# Designing a minibinder against the KEOPS complex Cgi121-like subunit

The target is the KEOPS complex Cgi121-like subunit from Methanosarcinaceae.

Target sequence: MVTVILIEGKSNPHIMDIQLIEGSLVIDELQRFLKGLSSIASEHDVIIQGMDAGKIAGKAHIDHAISKAMKAMENGTNIAKDLGVEMMRYASGKKQIGEAFSIGLSEGRLDVVFIIIGAPVNVGEAAKKISSLVELSDVLKYSVSKNEQLISQFSITDAELEAVGEDRIPELVLERVALVDILK

Starting binder: MSELEENVRSLEEILEALEELGFPLMAKAARAALKFLRAVLENGGSEEERERAREIYEEFREFYEEMR

This is the structural model for those sequences.
């Protein structure tokens, strides 16, 4: 669990907490599920962003995406107005918002991560509710079973795989995350 | 200048950018691709080899255009 200190405005710094809830679940109707998440986020005054953990190449991948999105919001260089969507941009390796939703939730059985951001007490309460929706497990961890999805999501090429090997896919994904800010 | 010559020069620019910006794995892939394209250019290459060279370059072209 990573605690991040955010400074909002130069005259009124805030302490914010970040919790990751990871595991598996079944989503029967996506829009109803998303409305439920929005209700929890509103009730607890937190940000909640869900992502498909099958497309996450380890904790470092998600940590870097969160860090880059928060820096973009702080510096005013963000493309998305919503921090959750900005995190999806970096985590997905996509500059454009529409393409970034490729890393989002879908219907069916899936491995997921929920990123909860807000004041520490609020994050703790929201995390309890989110944890009750999920069969908790270590799904952010990279495994070779994710390779097909990671290759597709991050447009990893045959030339790259030939040159560096499939065992370096997590590092290639980190390079794709870093590349987002360099794209026009 | 031929298409292959243009692609070799573009890939050289891409490799230089990747190295300078700190993308070592992508740079390693670009360097391997550049070695192949240069070999095809120098030796004339079969129709199959020239088509493969184009395909390999296209895998990097999106990066080049978006960086430029």
């Amino acid at each position: 669990m990573v605690t991040v200190i955010l400074i909002e405005g130069k005259s009124n710094p805030h302490i914010m907490d970040i919790q990751l809830i990871e595991g598996s679940l079944v989503i029967d109707e996506l829009q109803r599920f998303l409305k439920g998440l929005s209700s929890i986020a509103s009730e607890h005054d937190v940000i909640i962003q869900g992502m498909d953990a099958g497309k996450i190449a380890g904790k470092a991948h998600i940590d870097h995406a969160i860090s880059k999105a928060m820096k973009a919001m702080e510096n005013g260089t963000n493309i998305a107005k919503d921090l959750g969507v900005e995190m999806m941009r970096y985590a997905s390796g996509k500059k454009q918002i529409g393409e970034a939703f490729s890393i989002g939730l879908s219907e069916g059985r899936l491995d997921v991560v929920f990123i909860i951001i807000g004041a520490p007490v609020n994050v703790g309460e929201a995390a309890k509710k989110i944890s009750s929706l999920v069969e908790l497990s270590d799904v952010l961890k990279y495994s070779v079973s994710k390779n097909e999805q990671l290759i597709s999501q991050f447009s990893i090429t045959d030339a790259e795989l030939e040159a560096v090997g499939e065992d370096r896919i997590p590092e290639l994904v980190l390079e794709r995350v870093a590349l987002v800010d360099i794209l026009k | 200048m031929s298409e292959l010559e243009e692609n070799v020069r573009s890939l050289e620019e891409i490799l230089e950018a990747l190295e300078e910006l700190g993308f070592p794995l992508m740079a390693k892939a670009a360097r391997a691709a550049l070695k192949f394209l240069r070999a095809v250019l120098e030796n004339g290459g079969s129709e199959e080899e020239r088509e493969r060279a184009r395909e390999i370059y296209e895998e990097f072209r999106e990066f080049y255009e978006e960086m430029r």

Every structure and binding change described here is a computational prediction rather than an observation.

## The loop before helix 2 and its surroundings

We begin with p.Phe23Arg, p.Pro24Tyr and p.Met26Asn in the binder, and predicted affinity decreases sharply. Binder Phe23, in the loop, originally lies against target Glu175, Ala178, Leu179 and Ile182, while Met26 in helix 2 meets Glu175. The variant cannot be placed reliably; polar groups may suit this largely nonpolar patch poorly.

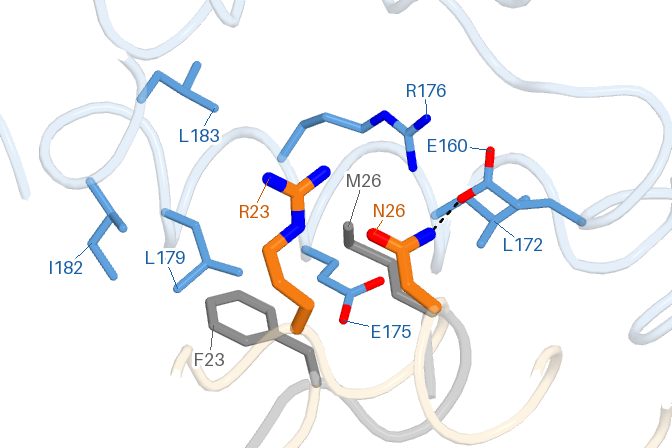
Substitutions p.Phe23Arg and p.Met26Asn near target Glu175 and Leu179, with old side chains gray, new ones orange and target residues blue. Throughout, dashed lines are the polar contacts of just the one model drawn; the text follows the consensus of the predictions, so the two can differ.

Combining p.Phe23Tyr, p.Pro24Ala and, in helix 3, p.Glu65Lys is expected to reduce affinity greatly. Binder Pro24 and Glu65 only graze the target beforehand, and no dependable pose emerges to explain the loss.

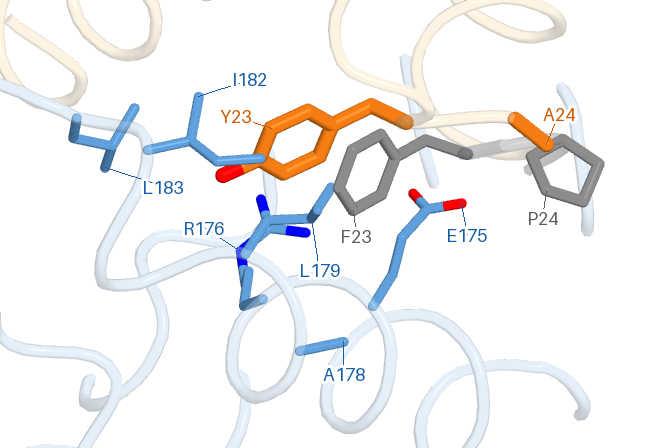
Substitutions p.Phe23Tyr and p.Pro24Ala near target Glu175, Ala178 and Ile182.

With p.Leu21Phe in helix 1 and p.Lys28Asn and p.Ala29Leu in helix 2, predicted affinity decreases steeply. The original residues meet target Ile182, Val164 and Glu160, respectively. Larger side chains might crowd these spots, but the new pose is too uncertain to tell.

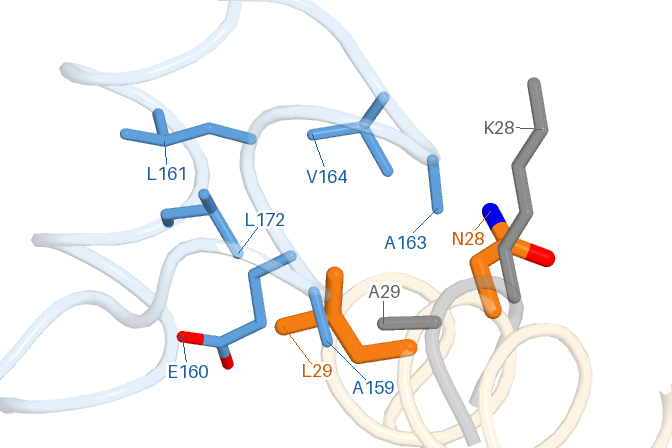
Substitutions p.Ala29Leu and p.Lys28Asn overlaid on the earlier pose, near target Glu160 and Val164.

## Helices 2 and 3 along the target's acidic stretch

On its own, p.Glu59Gln in helix 3 is expected to enhance affinity. Binder Glu59 rests on target Thr157 and hydrogen-bonds to the Ala159 backbone, but sits near the equally negative Asp158. Glutamine keeps both contacts and drops the charge, which probably relieves repulsion. This variant becomes the running best.

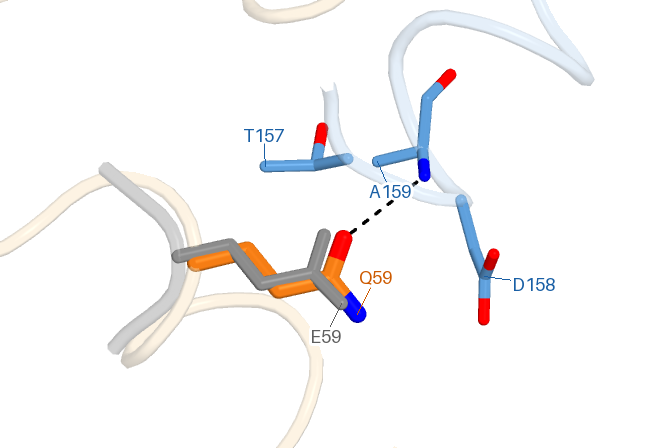
Substitution p.Glu59Gln beside target Thr157, Asp158 and Ala159.

Next come p.Leu25Lys, p.Ala29Gly and p.Glu66Val, and predicted affinity decreases greatly. Binder Leu25, in helix 2, nestles among target Val164, Arg168, Glu171, Leu172 and Glu175, while Glu66 in helix 3 touches Leu183. The variant has no trustworthy pose. Lysine may be costly to bury, and glycine can destabilize a helix.

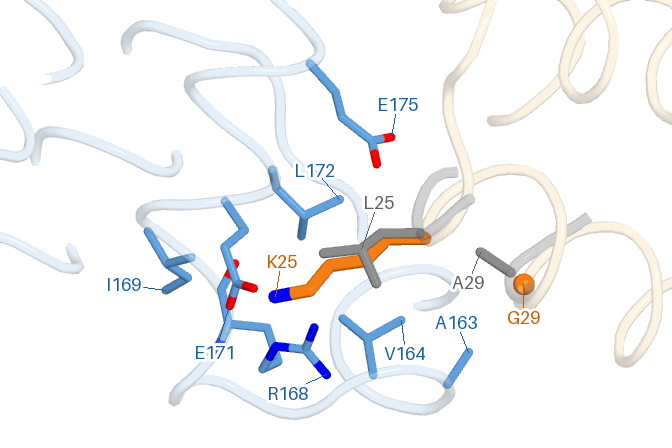
Substitutions p.Leu25Lys and p.Ala29Gly overlaid on the earlier pose, near target Val164 and Leu172.

Together, p.Ala29Lys, p.Gln59Val and the C-terminal p.Arg68Tyr are expected to reduce affinity severely. The binder docks differently: its residue 29 leaves target Glu160 for Leu179 and Leu183, residue 59 moves to Ile182, and Tyr68 finds no lasting partner. Valine cannot supply glutamine's side-chain hydrogen bond, which may contribute.

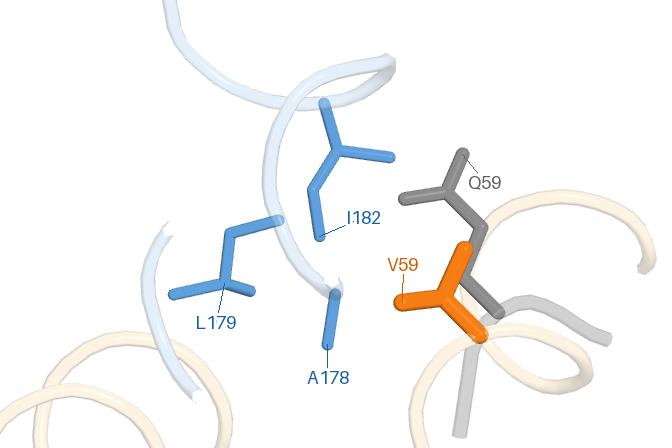
Substitution p.Gln59Val near target Leu179 and Ile182, with the old binder overlaid on the new pose.

## Around the target's Glu175 and Leu179

For p.Phe23Gly, p.Pro24Glu and p.Phe63Leu, predicted affinity decreases. Binder Glu24 gains a backbone hydrogen bond to target Glu175, but Gly23 scarcely reaches the surface, and residue 63 in helix 3 loses its hold on Leu179. The lost nonpolar packing plausibly outweighs the new bond.

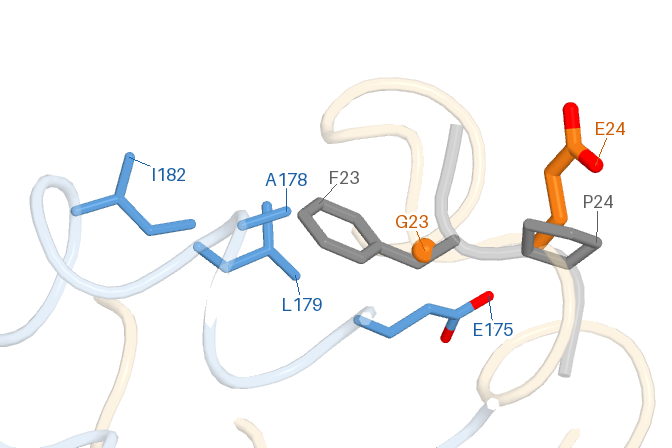
Substitutions p.Phe23Gly and p.Pro24Glu near target Glu175 and Leu179.

With p.Leu18Tyr, p.Phe23Leu and p.Met67Lys, predicted affinity increases. Binder Leu23 keeps only target Glu175 of phenylalanine's partners, while Lys67 in helix 3 hydrogen-bonds to the Gly93 backbone, where methionine had no stable contact. Position 18 in helix 1 stays off the interface. The new bond may help, though no substitution is isolated. All three enter the running best.

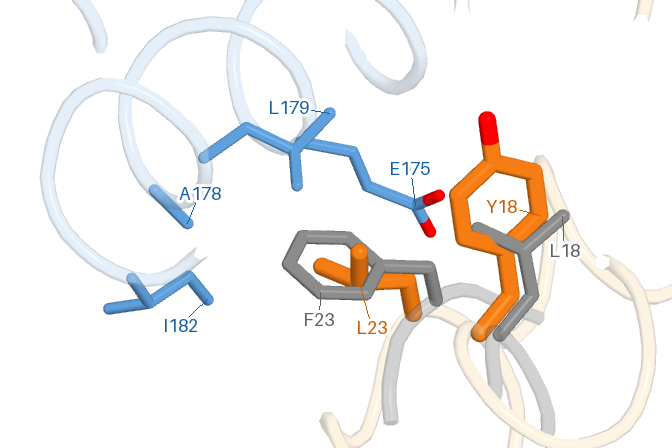
Substitutions p.Phe23Leu and p.Leu18Tyr, with target Glu175, Leu179 and Ile182.

The combination of p.Leu23Phe, p.Leu25Phe and p.Tyr64Trp is expected to reduce affinity. Binder Phe23 recovers its old contacts, but residue 25 loses target Val164 and Leu172, and residue 64 in helix 3 loses Leu183. A flat ring may fit the site around position 25 less well than branched leucine.

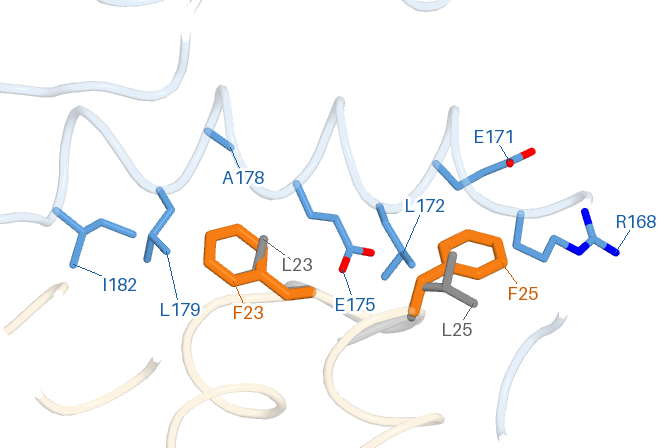
Substitutions p.Leu25Phe and p.Leu23Phe near target Leu172, Glu175 and Leu179.

When p.Leu23Phe comes with p.Ala29Val and p.Arg52Lys, predicted affinity decreases sharply. Binder Phe23 again spreads over its patch and Val29 adds target Ala163. However, residue 52 in helix 3 loses its salt bridge to Glu162, and binder Met26 no longer packs against Glu175 or Leu179. Those losses may dominate.

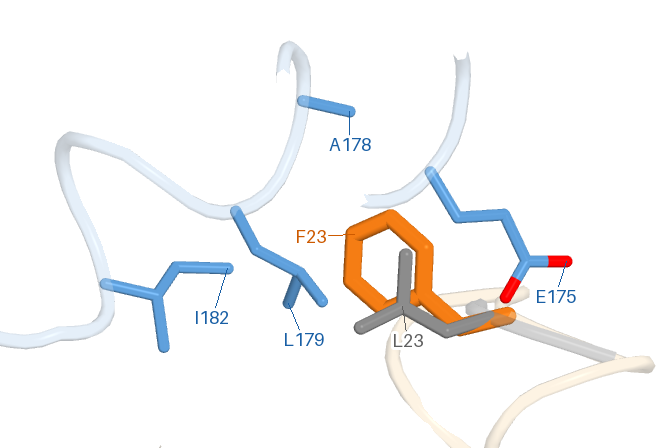
Substitution p.Leu23Phe against target Glu175, Ala178, Leu179 and Ile182.

Alone, p.Pro24Tyr leaves predicted affinity essentially unchanged. Unlike proline, tyrosine has a backbone NH, and binder residue 24 now hydrogen-bonds through its backbone to target Glu175. Binder Met26 loses Leu179, perhaps offsetting the gain. The running best keeps proline.

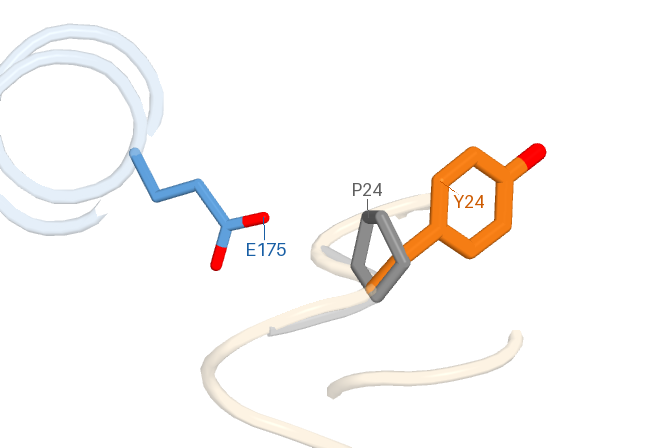
Substitution p.Pro24Tyr beside target Glu175.

## Helix 3 and the target's C-terminal region

Introducing p.Leu23Met, p.Gln59Met and p.Tyr64Glu is expected to reduce affinity greatly. No reliable pose is found. Methionine cannot reproduce binder Gln59's hydrogen bond to target Ala159, and glutamate seems a poor replacement for a ring resting on Leu183.

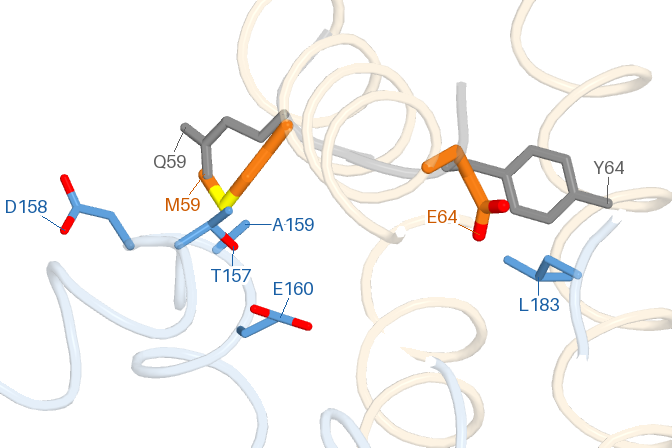
Substitutions p.Gln59Met and p.Tyr64Glu overlaid on the earlier pose, near target Ala159 and Leu183.

With p.Met26Glu and, in helix 3, p.Ile56Phe and p.Phe60Glu, predicted affinity decreases steeply. Beforehand, binder Met26 lies against target Glu175, Phe60 covers Ala159 and Glu160, and Ile56 brushes Ala159. The variant's placement is uncertain, but acids introduced beside acids would probably be repelled.

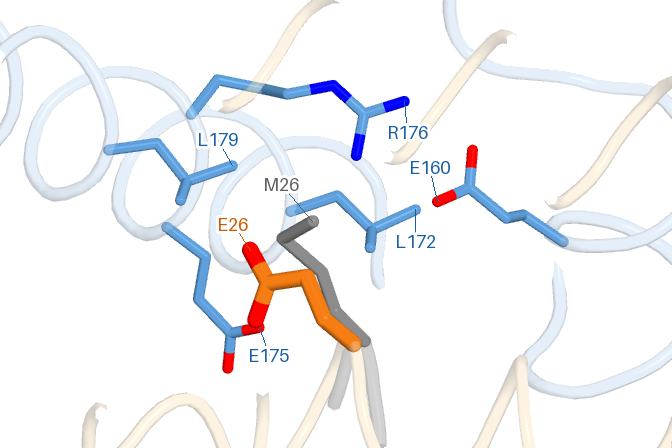
Substitution p.Met26Glu overlaid on the earlier pose, near target Glu160 and Glu175.

The variant carrying p.Leu21Tyr, p.Leu23Tyr and p.Tyr64Phe is expected to reduce affinity severely. Binder Tyr23 gains a hydrogen bond to the target Ala178 backbone, and Phe64 retains Leu183. Meanwhile, residue 21 loses Leu183, Phe60 loses Glu160 and Phe63 loses Ser155. These changes do not readily explain so large a drop.

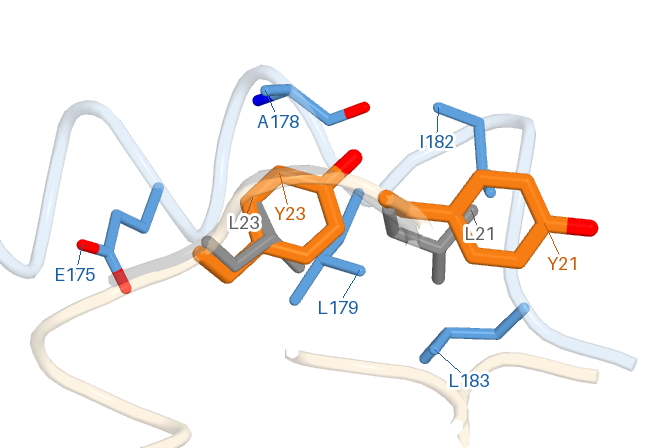
Substitutions p.Leu23Tyr and p.Leu21Tyr near target Ala178, Ile182 and Leu183.

For p.Leu21His, p.Ala39Gly and p.Val40Ile, predicted affinity increases. Binder His21 keeps target Ile182 but gives up Leu183, and positions 39 and 40 in helix 2 remain off the interface. Binder Pro24 now rests on Glu175, and Lys67 adds a backbone hydrogen bond to Lys95. The benefit may be indirect, and all three substitutions join the running best.

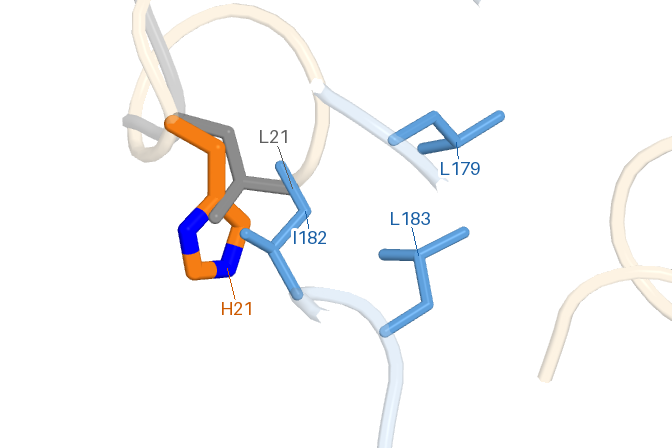
Substitution p.Leu21His near target Leu179, Ile182 and Leu183.

Together, p.Leu23Ile, p.Met26Arg and p.Arg68Val are expected to reduce affinity greatly. Binder Arg26 forms salt bridges with target Glu160 and Glu175, but also approaches the positive Arg176. The pose shifts, Ile23 trades Ile182 for Leu179, and Val68 is out of contact. Repulsion and displacement may cost more than the bridges return.

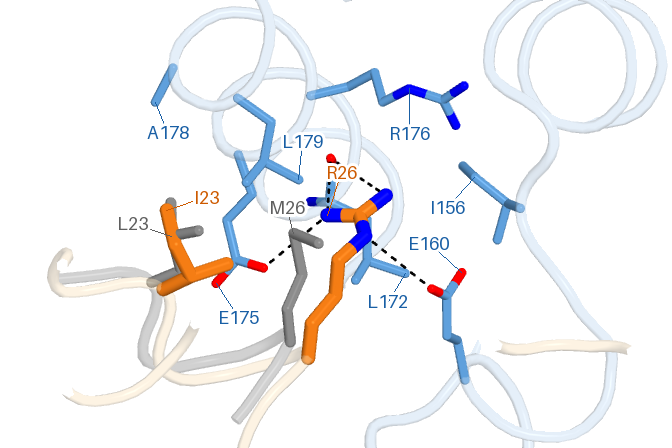
Substitutions p.Met26Arg and p.Leu23Ile near target Glu160, Glu175 and Arg176.

With p.Phe63His alone, predicted affinity decreases. Binder Phe63 lies against target Ser155, Arg176 and Leu179. Histidine keeps the latter two and hydrogen-bonds to Arg176, but loses Ser155, while binder Phe60 loses Ala159. This site appears to value a larger, nonpolar ring over an extra hydrogen bond.

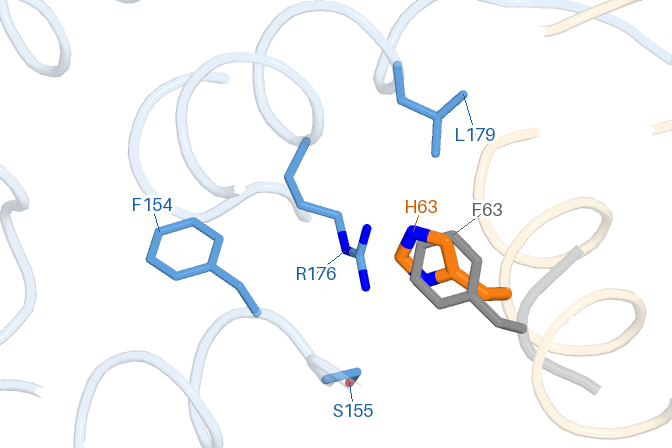
Substitution p.Phe63His among target Ser155, Arg176 and Leu179.

Combining p.Ala29Val, p.Ile56Leu and p.Tyr64His is expected to reduce affinity sharply. Binder Val29 adds target Ala163, but Leu56 and His64 only skim Ala159 and Leu183. Gln59 loses its hydrogen bond to Ala159, and Phe60 also leaves that residue, suggesting that helix 3 sits less snugly.

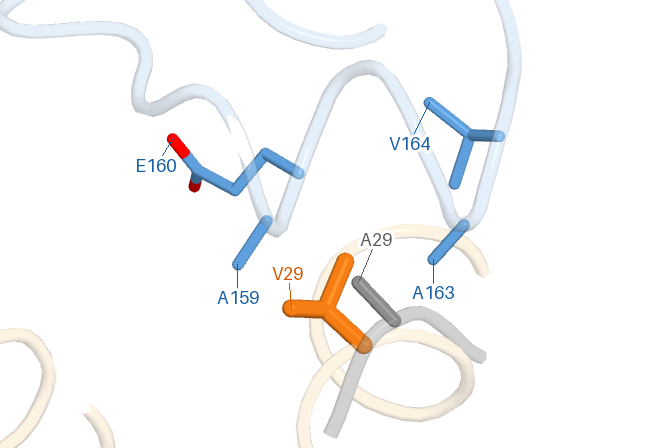
Substitution p.Ala29Val near target Glu160 and Ala163.

## The whole interface

The overall best design carries p.Leu18Tyr, p.Leu21His, p.Phe23Leu, p.Ala39Gly, p.Val40Ile, p.Glu59Gln and p.Met67Lys. Its interface is modelled with confidence, and its predicted affinity is far above that of the starting binder.

Final binder: MSELEENVRSLEEILEAYEEHGLPLMAKAARAALKFLRGILENGGSEEERERAREIYEQFREFYEEKR

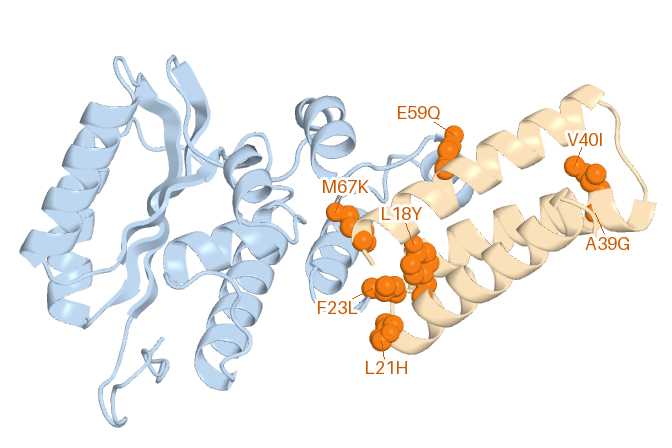
The final complex, with the target pale blue, the binder pale orange and side chains that differ from the start as orange spheres.

The predictions favor a binder that sets the start of helix 2 against target Glu175, with backbone hydrogen bonds from Leu25 and Met26. They favor leucine at binder position 25 beside target Val164 and Leu172, uncharged methionine at 26, small alanine at 29, and leucine at 23.

Along helix 3, they favor neutral, hydrogen-bonding glutamine at 59 and nonpolar phenylalanine at 63, the two preferences supported by single substitutions. The others are more tentative: Arg52 pairing with target Glu162, Ile56 and Phe60 covering Ala159, Tyr64 on Leu183, and Lys67 reaching the Gly93 backbone.

The predictions argue against acids facing target Asp158, Glu160 or Glu175, extra bulk at binder positions 25 and 29, and giving up close packing for an additional polar contact.